Side-chain substitutions in a minibinder against a DUF4093 domain-containing protein

Target, a DUF4093 domain-containing protein from Oscillospiraceae (possibly one domain of it): MIHIKQTVVVEGKYDLIKLSALVDALIIPTEGFRIFKDQEKLQMLKVLAEKNGLLILTDSDAAGFKIRAFLGSVIPKEQITHVYIPGISGKEKRKAEPSKEGLLGVEGVEDAVLIEALRRFTASNLSENTSQKISSYDLYTFGLSGGKDSAKRRRDFLISLGLPARMNSRALVEVLNRLMTYDEFVKAVHNL

Starting minibinder, 63 residues: SEFMTEEERIDALAEEAYQLVLELIDNPGSEELGKKLEKVIDEFTDAGQEEMAYDLKKILKNQ

Predicted complex (target, then binder):
């Protein structure tokens, strides 16, 4: 069992059951987009975020990123830890059809994939105060945004890092600064 | 005859499992809830949903 101090936020009941088998933590589902209108649950999440922090773990698809954006709009950034699963093609056995994007959700990825994602995004960044931050301008400078081939190059870069191929530049900057130093980023981009 | 798809039937069973898991979190070690969850685990196994059955077994053992 992985002990997690933060309150873990997932999308639905299948995710809750999956995570309950793997982590020792308080787990609260948003129930898809119901969280947008559920003022009682949202107020509870705000209290828990201030007390313990939140860890948000959703599918790496458009719906999951929308839920993350909503929660980020009402809960301070410093109280949220985002955990991302990699884009893995497949379909959960219980479903008749693949998801719209053809990717496994949180419930469907192997235990090892979830465990690695949780450890990766909860690990302390040990870089000291002299570290240069990765910026949105750096994404542009290294051809990861704003250019003719930038979308393909960014997608290849994300896949090489085990991150969702579909990640906006703001989220990518935040994730990169969580996972690596500036020098490590430059090396990773040059090895594309 | 039947109007429920296999997916819908599995989802209804998952809703039952979900409610039992929530109740077990609030009542750790409950023998009654444990027995109810064991029945649901057997139903998932019979439906070929081995990953769900495995996860629910782990939850029950961790009580």
């Amino acid at each position: 069992m992985i002990h997690i101090k933060q309150t873990v936020v997932v999308e639905g009941k299948y995710d809750l059951i999956k995570l309950s088998a793997l982590v020792d933590a308080l787990i609260i589902p948003t129930e898809g987009f119901r969280i947008f209108k559920d003022q009682e649950k949202l107020q509870m999440l705000k209290v828990l975020a201030e007390k313990n922090g939140l860890l948000i773990l959703t599918d790496s698809d458009a719906a999951g990123f929308k839920i993350r954006a909503f929660l980020g709009s009402v809960i301070p950034k410093e109280q949220i830890t985002h955990v991302y699963i990699p884009g893995i093609s497949g379909k959960e056995k219980r479903k008749a059809e693949p998801s719209k994007e053809g990717l496994l959700g949180v419930e469907g990825v192997e235990d090892a994939v979830l465990i690695e994602a949780l450890r990766r995004f909860t690990a302390s960044n040990l870089s000291e105060n002299t570290s240069q931050k990765i910026s949105s301008y750096d994404l542009y400078t290294f051809g990861l945004s704003g250019g003719k081939d930038s979308a393909k190059r960014r997608r290849d870069f994300l896949i090489s890092l085990g991150l969702p191929a579909r990640m906006n530049s703001r989220a990518l900057v935040e994730v990169l600064n969580r996972l690596m130093t500036y020098d490590e980023f430059v090396k990773a981009v040059h090895n594309l | 005859s039947e109007f429920m798809t296999e997916e819908e039937r599995i989802d209804a069973l998952a809703e039952e499992a979900y409610q039992l898991v929530l109740e077990l979190i609030d009542n750790p070690g409950s023998e009654e809830l444990g027995k109810k969850l064991e029945k649901v685990i057997d139903e998932f196994t019979d439906a070929g949903q081995e990953e769900m059955a495995y996860d629910l077994k782990k939850i029950l053992k961790n009580q």

The site on the target is mostly helical. Tyr14, Leu16, Ile17 and Ala21 offer a largely nonpolar surface, with charges supplied by Lys13, Lys18, Asp111 and the loop residue Arg94. The binder meets it mainly with helices 1 and 3. All structures and binding effects described here are computed, and none has been measured.

Each mutant is made from and compared with the parent, the best design so far. Substitutions always refer to the binder.

1. What happens with Glu7Ile in helix 1 and Asp55Lys in helix 3? Result: Predicted affinity falls sharply. In the parent, Glu7 hydrogen-bonds to the backbone of target Ala96, while Asp55 lies against target Lys18 and Ala21, near the like charge of Asp111. The mutant cannot be placed reliably on the target. An isoleucine side chain cannot make that hydrogen bond, and lysine may be repelled by Lys18, but either substitution could be responsible.

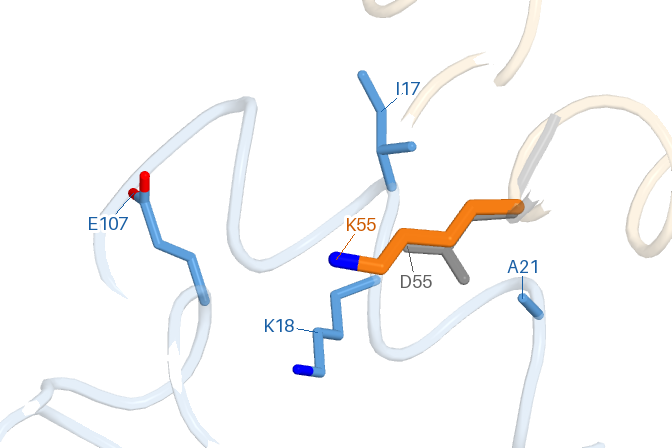
Asp55Lys, with the old side chain gray, the new one orange, and target Ile17, Lys18, Ala21 and Glu107 blue. Dashes in these pictures mark polar contacts in a single prediction; the description keeps to bonds found in a majority of the models.

2. How does Glu7Val fare alongside the loop substitution Gln49Arg? Result: The pair is computed to be strongly unfavorable. Gln49 originally rests against target Arg94, and the mutant has no dependable bound model. Valine gives up the hydrogen bond to target Ala96, and arginine would bring a positive charge beside Arg94. Both are plausible costs, though neither is tested alone.

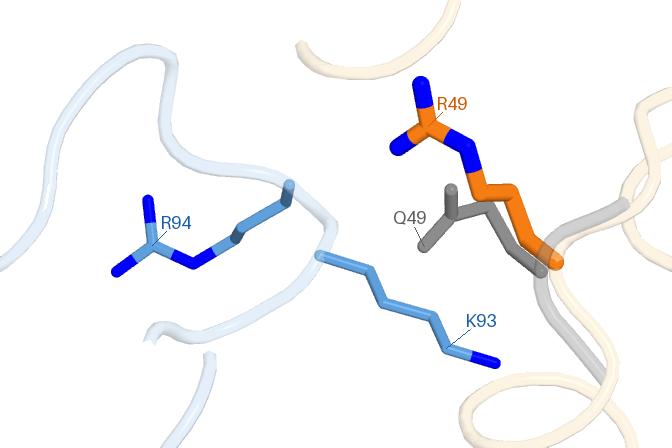
Gln49Arg with target Lys93 and Arg94.

3. What follows from Ile10Leu and Ala14Glu, both in helix 1? Result: The modelled interaction gets weaker. In the parent, Ile10 only grazes target Tyr14 and Arg94, whereas Ala14 sits against Tyr14. The mutant's placement is uncertain. A carboxylate may be poorly suited to a spot beside an aromatic ring, although Ile10Leu could also contribute.

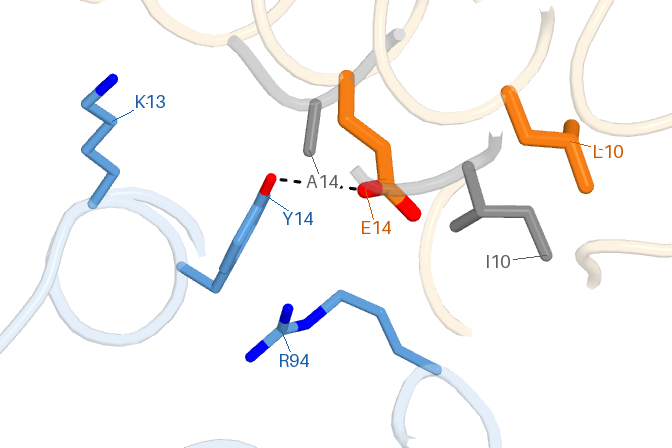
Ala14Glu and Ile10Leu with target Lys13, Tyr14 and Arg94.

4. What is the effect of Glu15Ala in helix 1 with Leu56Ala in helix 3? Result: There is a large predicted loss. Glu15 lies along target Lys13 and forms a salt bridge with it, and Leu56 contacts target Ile17. With both shortened, no convincing complex emerges. Alanine presumably preserves neither interaction, but this pair cannot show which matters more.

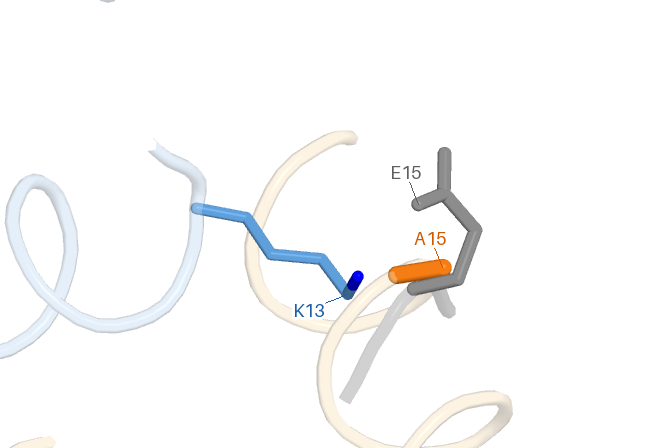
Glu15Ala with target Lys13.

5. How do Ala14Leu and Asn62Asp, near the end of helix 3, compare with the parent? Result: Predicted affinity falls. Leu14 keeps alanine's contact with target Tyr14 and adds Lys13, while Asp62 meets target Met1 as asparagine does. Elsewhere, binder Asp11 loses its salt bridge to Lys13 and hydrogen bond to Tyr14, and binder Asp55 loses touch with target Ala21. Leucine may disturb its neighbors, but the new charge at 62 cannot be excluded as a cause.

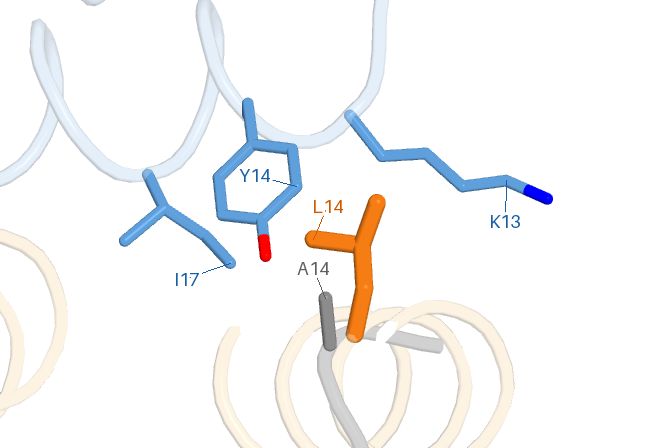
Ala14Leu with target Lys13, Tyr14 and Ile17.

6. What does Leu22Gln do in helix 1? Result: Predicted affinity is essentially unchanged, and the starting design remains the parent. Leucine and glutamine both merely brush target Leu16, so there is probably little nonpolar contact to lose.

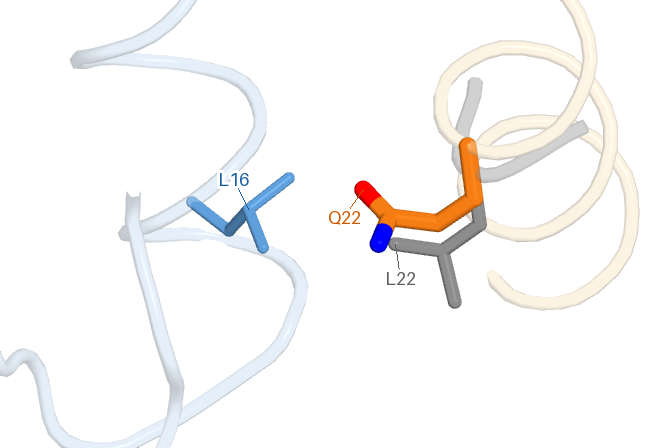
Leu22Gln with target Leu16.

7. What comes of Ile59Ala in helix 3? Result: The modelled interaction gets much weaker. Ile59 fits against target Ile17, Ser20 and Ala21, and the alanine mutant finds no reliable binding position. This substitution stands alone, so the loss belongs to it. A methyl group is probably too small to cover this stretch of the target helix.

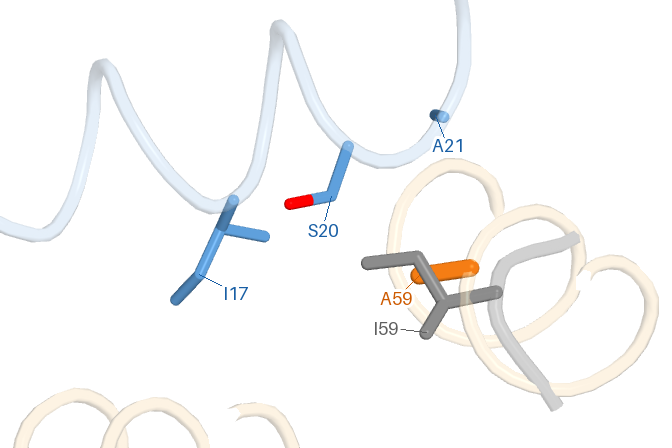
Ile59Ala with target Ile17, Ser20 and Ala21.

8. What happens with the helix 3 neighbors Tyr54Arg and Asp55Leu? Result: There is a large predicted gain, and this mutant becomes the parent. Tyr54 hardly reaches target Asp111, whereas Arg54 forms a salt bridge with it, despite lying near target Lys18. Leu55 retains aspartate's contacts with Lys18 and Ala21 while removing a negative charge near Asp111. Better charge pairing and nonpolar packing may both help, though their shares are unknown. The gain comes even as binder Glu51 approaches Asp111 and binder Gln49 leaves target Arg94.

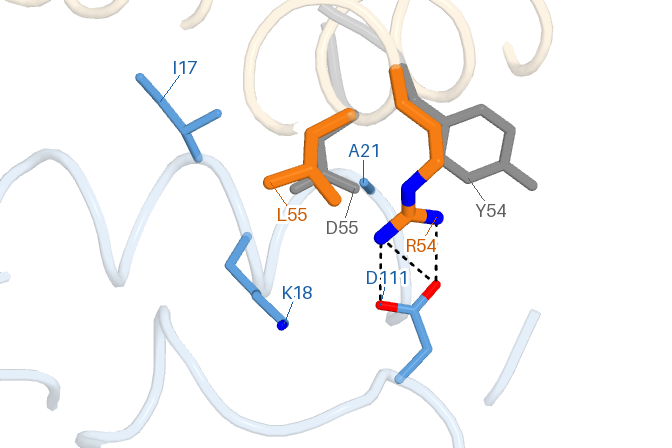
Asp55Leu and Tyr54Arg with target Ile17, Lys18, Ala21 and Asp111.

9. How does this parent respond to Ala14Ile? Result: Predicted affinity rises, and Ile14 is carried forward with Arg54 and Leu55. The contact at this position shifts from target Tyr14 to Arg94, whose hydrocarbon stem may suit the branched side chain. Binder Tyr18 also gains contact with target Pro29, and binder Glu15 settles against target Lys13. Binder Asp11 loses its bonds to Lys13 and Tyr14, as in mutant 5, so losing them need not be costly overall.

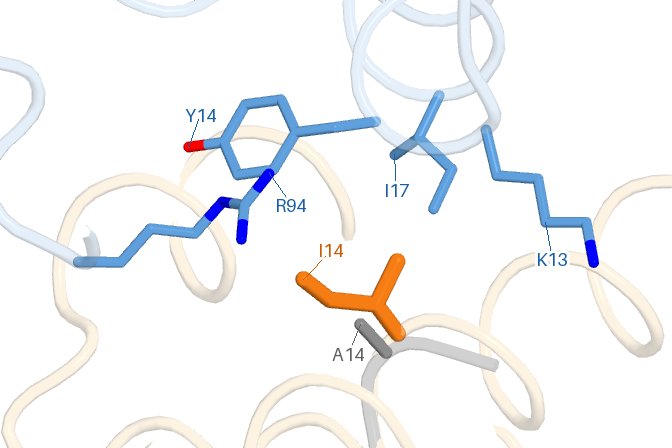
Ala14Ile with target Lys13, Tyr14, Ile17 and Arg94.

10. What does Ile14Glu do at the same position? Result: It is computed to be unfavorable. Glutamate gives up isoleucine's contact with target Arg94 and only skims Ile17, although binder Leu22 now meets target Leu16. No salt bridge to Arg94 appears, which suggests that packing is worth more here than a nearby opposite charge.

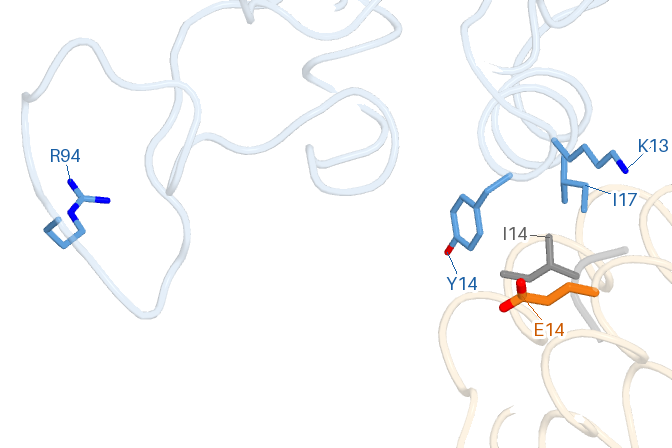
Ile14Glu with target Lys13, Tyr14, Ile17 and Arg94.

11. What is the effect of Leu55Ile? Result: The modelled interaction is about as strong as before, so Leu55 stays. In the current parent, leucine contacts target Tyr14, Lys18 and Ala21. Isoleucine trades Ala21 for Ile17, and binder Leu22 gains contact with target Leu16. The surface appears to accept either shape of a nonpolar side chain this size.

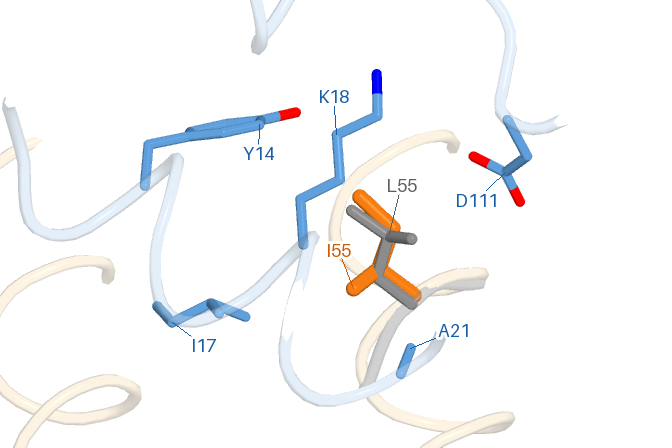
Leu55Ile with target Tyr14, Ile17, Lys18, Ala21 and Asp111.

12. How does Tyr18Asn in helix 1 fare with Leu55Glu? Result: Predicted affinity falls steeply. The parent's Tyr18 spans target Lys13, Leu16 and Pro29, and Leu55 covers target Tyr14, Lys18 and Ala21. No trustworthy arrangement is found for the mutant. Asparagine lacks the ring's broad surface, and glutamate would return a negative charge to the vicinity of target Asp111. Either or both could explain the loss.

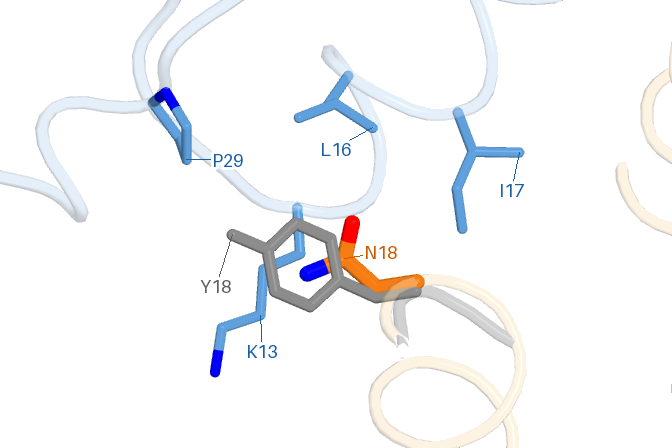
Tyr18Asn, laid onto the parent's pose, with target Lys13, Leu16, Ile17 and Pro29.

13. What follows from Ile14Gln? Result: There is a predicted loss. Glutamine leaves target Arg94 and makes only a glancing contact with Tyr14. Binder Tyr18 separates from target Pro29, and binder Leu56 from target Ile17. New contacts, from binder Leu22 to target Leu16 and from binder Asn62 to the backbone of target Ala21, do not compensate. Since neutral glutamine also falls short, charge alone probably does not explain mutant 10.

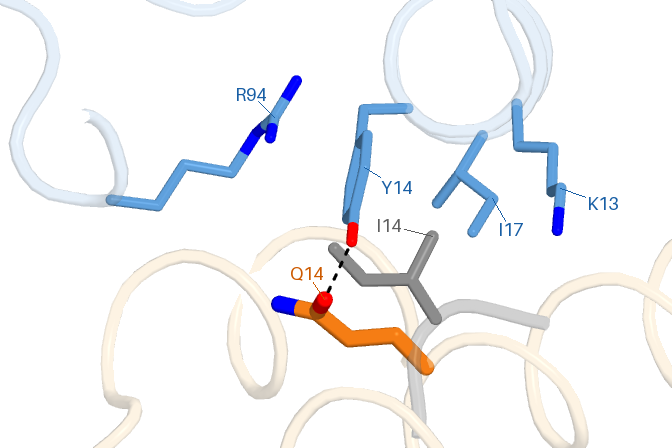
Ile14Gln with target Lys13, Tyr14, Ile17 and Arg94.

14. What comes of Leu55Ser? Result: It is computed to be highly unfavorable. Leucine's packing against target Tyr14, Lys18 and Ala21 gives way to faint contact with Ile17, Lys18 and Ala21. A new salt bridge from binder Lys58 to target Asp111 does not make up for it. Serine is uncharged, so position 55 seems to need nonpolar bulk beyond the mere absence of a negative charge.

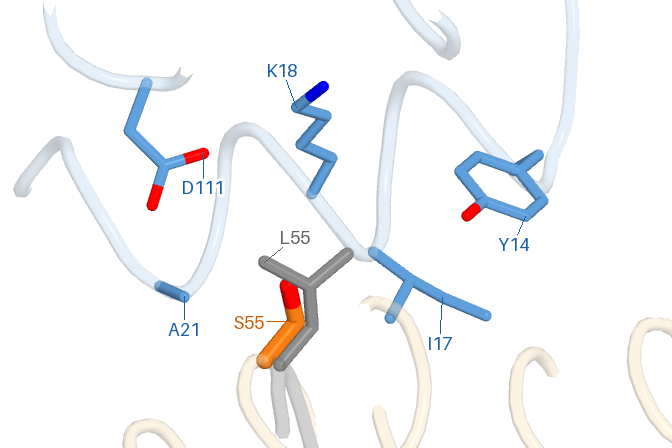
Leu55Ser with target Tyr14, Ile17, Lys18, Ala21 and Asp111.

15. What happens with Ile25Ser in helix 1? Result: There is no clear predicted gain or loss, and the parent is kept. Ile25 scarcely reaches target Ser20, and serine has no consistent target contact. Binder Lys58 again pairs with target Asp111. Position 25 probably lies too far toward the rim for its size to matter much.

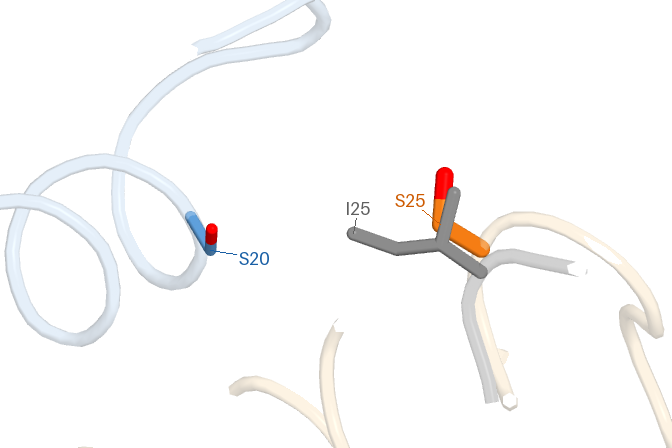
Ile25Ser with target Ser20.

16. How does Glu15Asn compare with the parent? Result: Predicted affinity holds roughly level, and Glu15 is retained. A hydrogen bond to target Lys13 replaces the salt bridge and packing against that residue. A neutral polar partner appears sufficient, perhaps because water weakens the advantage of a charge pair.

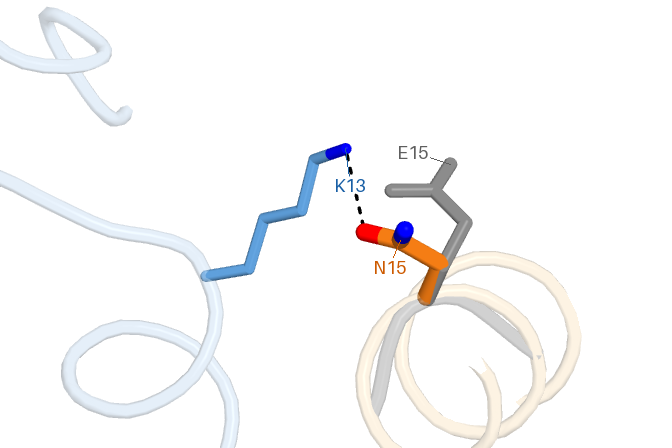
Glu15Asn with target Lys13.

The best design overall is mutant 9, which carries Ala14Ile, Tyr54Arg and Asp55Leu. Its interface is modelled with confidence, and its predicted gain over the start is large.

Final sequence: SEFMTEEERIDALIEEAYQLVLELIDNPGSEELGKKLEKVIDEFTDAGQEEMARLLKKILKNQ

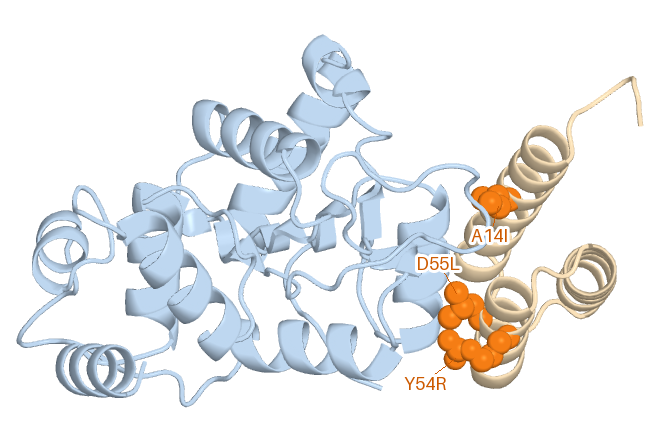
The final complex, with the target pale blue, the binder pale orange, and the side chains from Ala14Ile, Tyr54Arg and Asp55Leu as orange spheres.

For this target, the predictions favor a nonpolar face on binder helix 3, where Met52, Leu55, Leu56 and Ile59 together cover target Tyr14, Ile17 and Ala21. The evidence is clearest for leucine or isoleucine at 55 and for isoleucine over alanine at 59. Beside them, binder Arg54 pairs with target Asp111, though its benefit is never isolated.

On helix 1, the predictions favor isoleucine at 14, against target Arg94, which also forms a salt bridge with binder Asp11 in the final model. Binder Tyr18 supplies broad packing, and position 15 accepts glutamate or asparagine as a partner for target Lys13. Positions 22 and 25 tolerate the polar residues tried.

The models argue against serine at 55, alanine at 59, and glutamate or glutamine at 14. Charged residues at 55, nonpolar residues at 7, arginine at 49 and smaller side chains at 18 or 56 also look risky, although that evidence comes only from paired substitutions.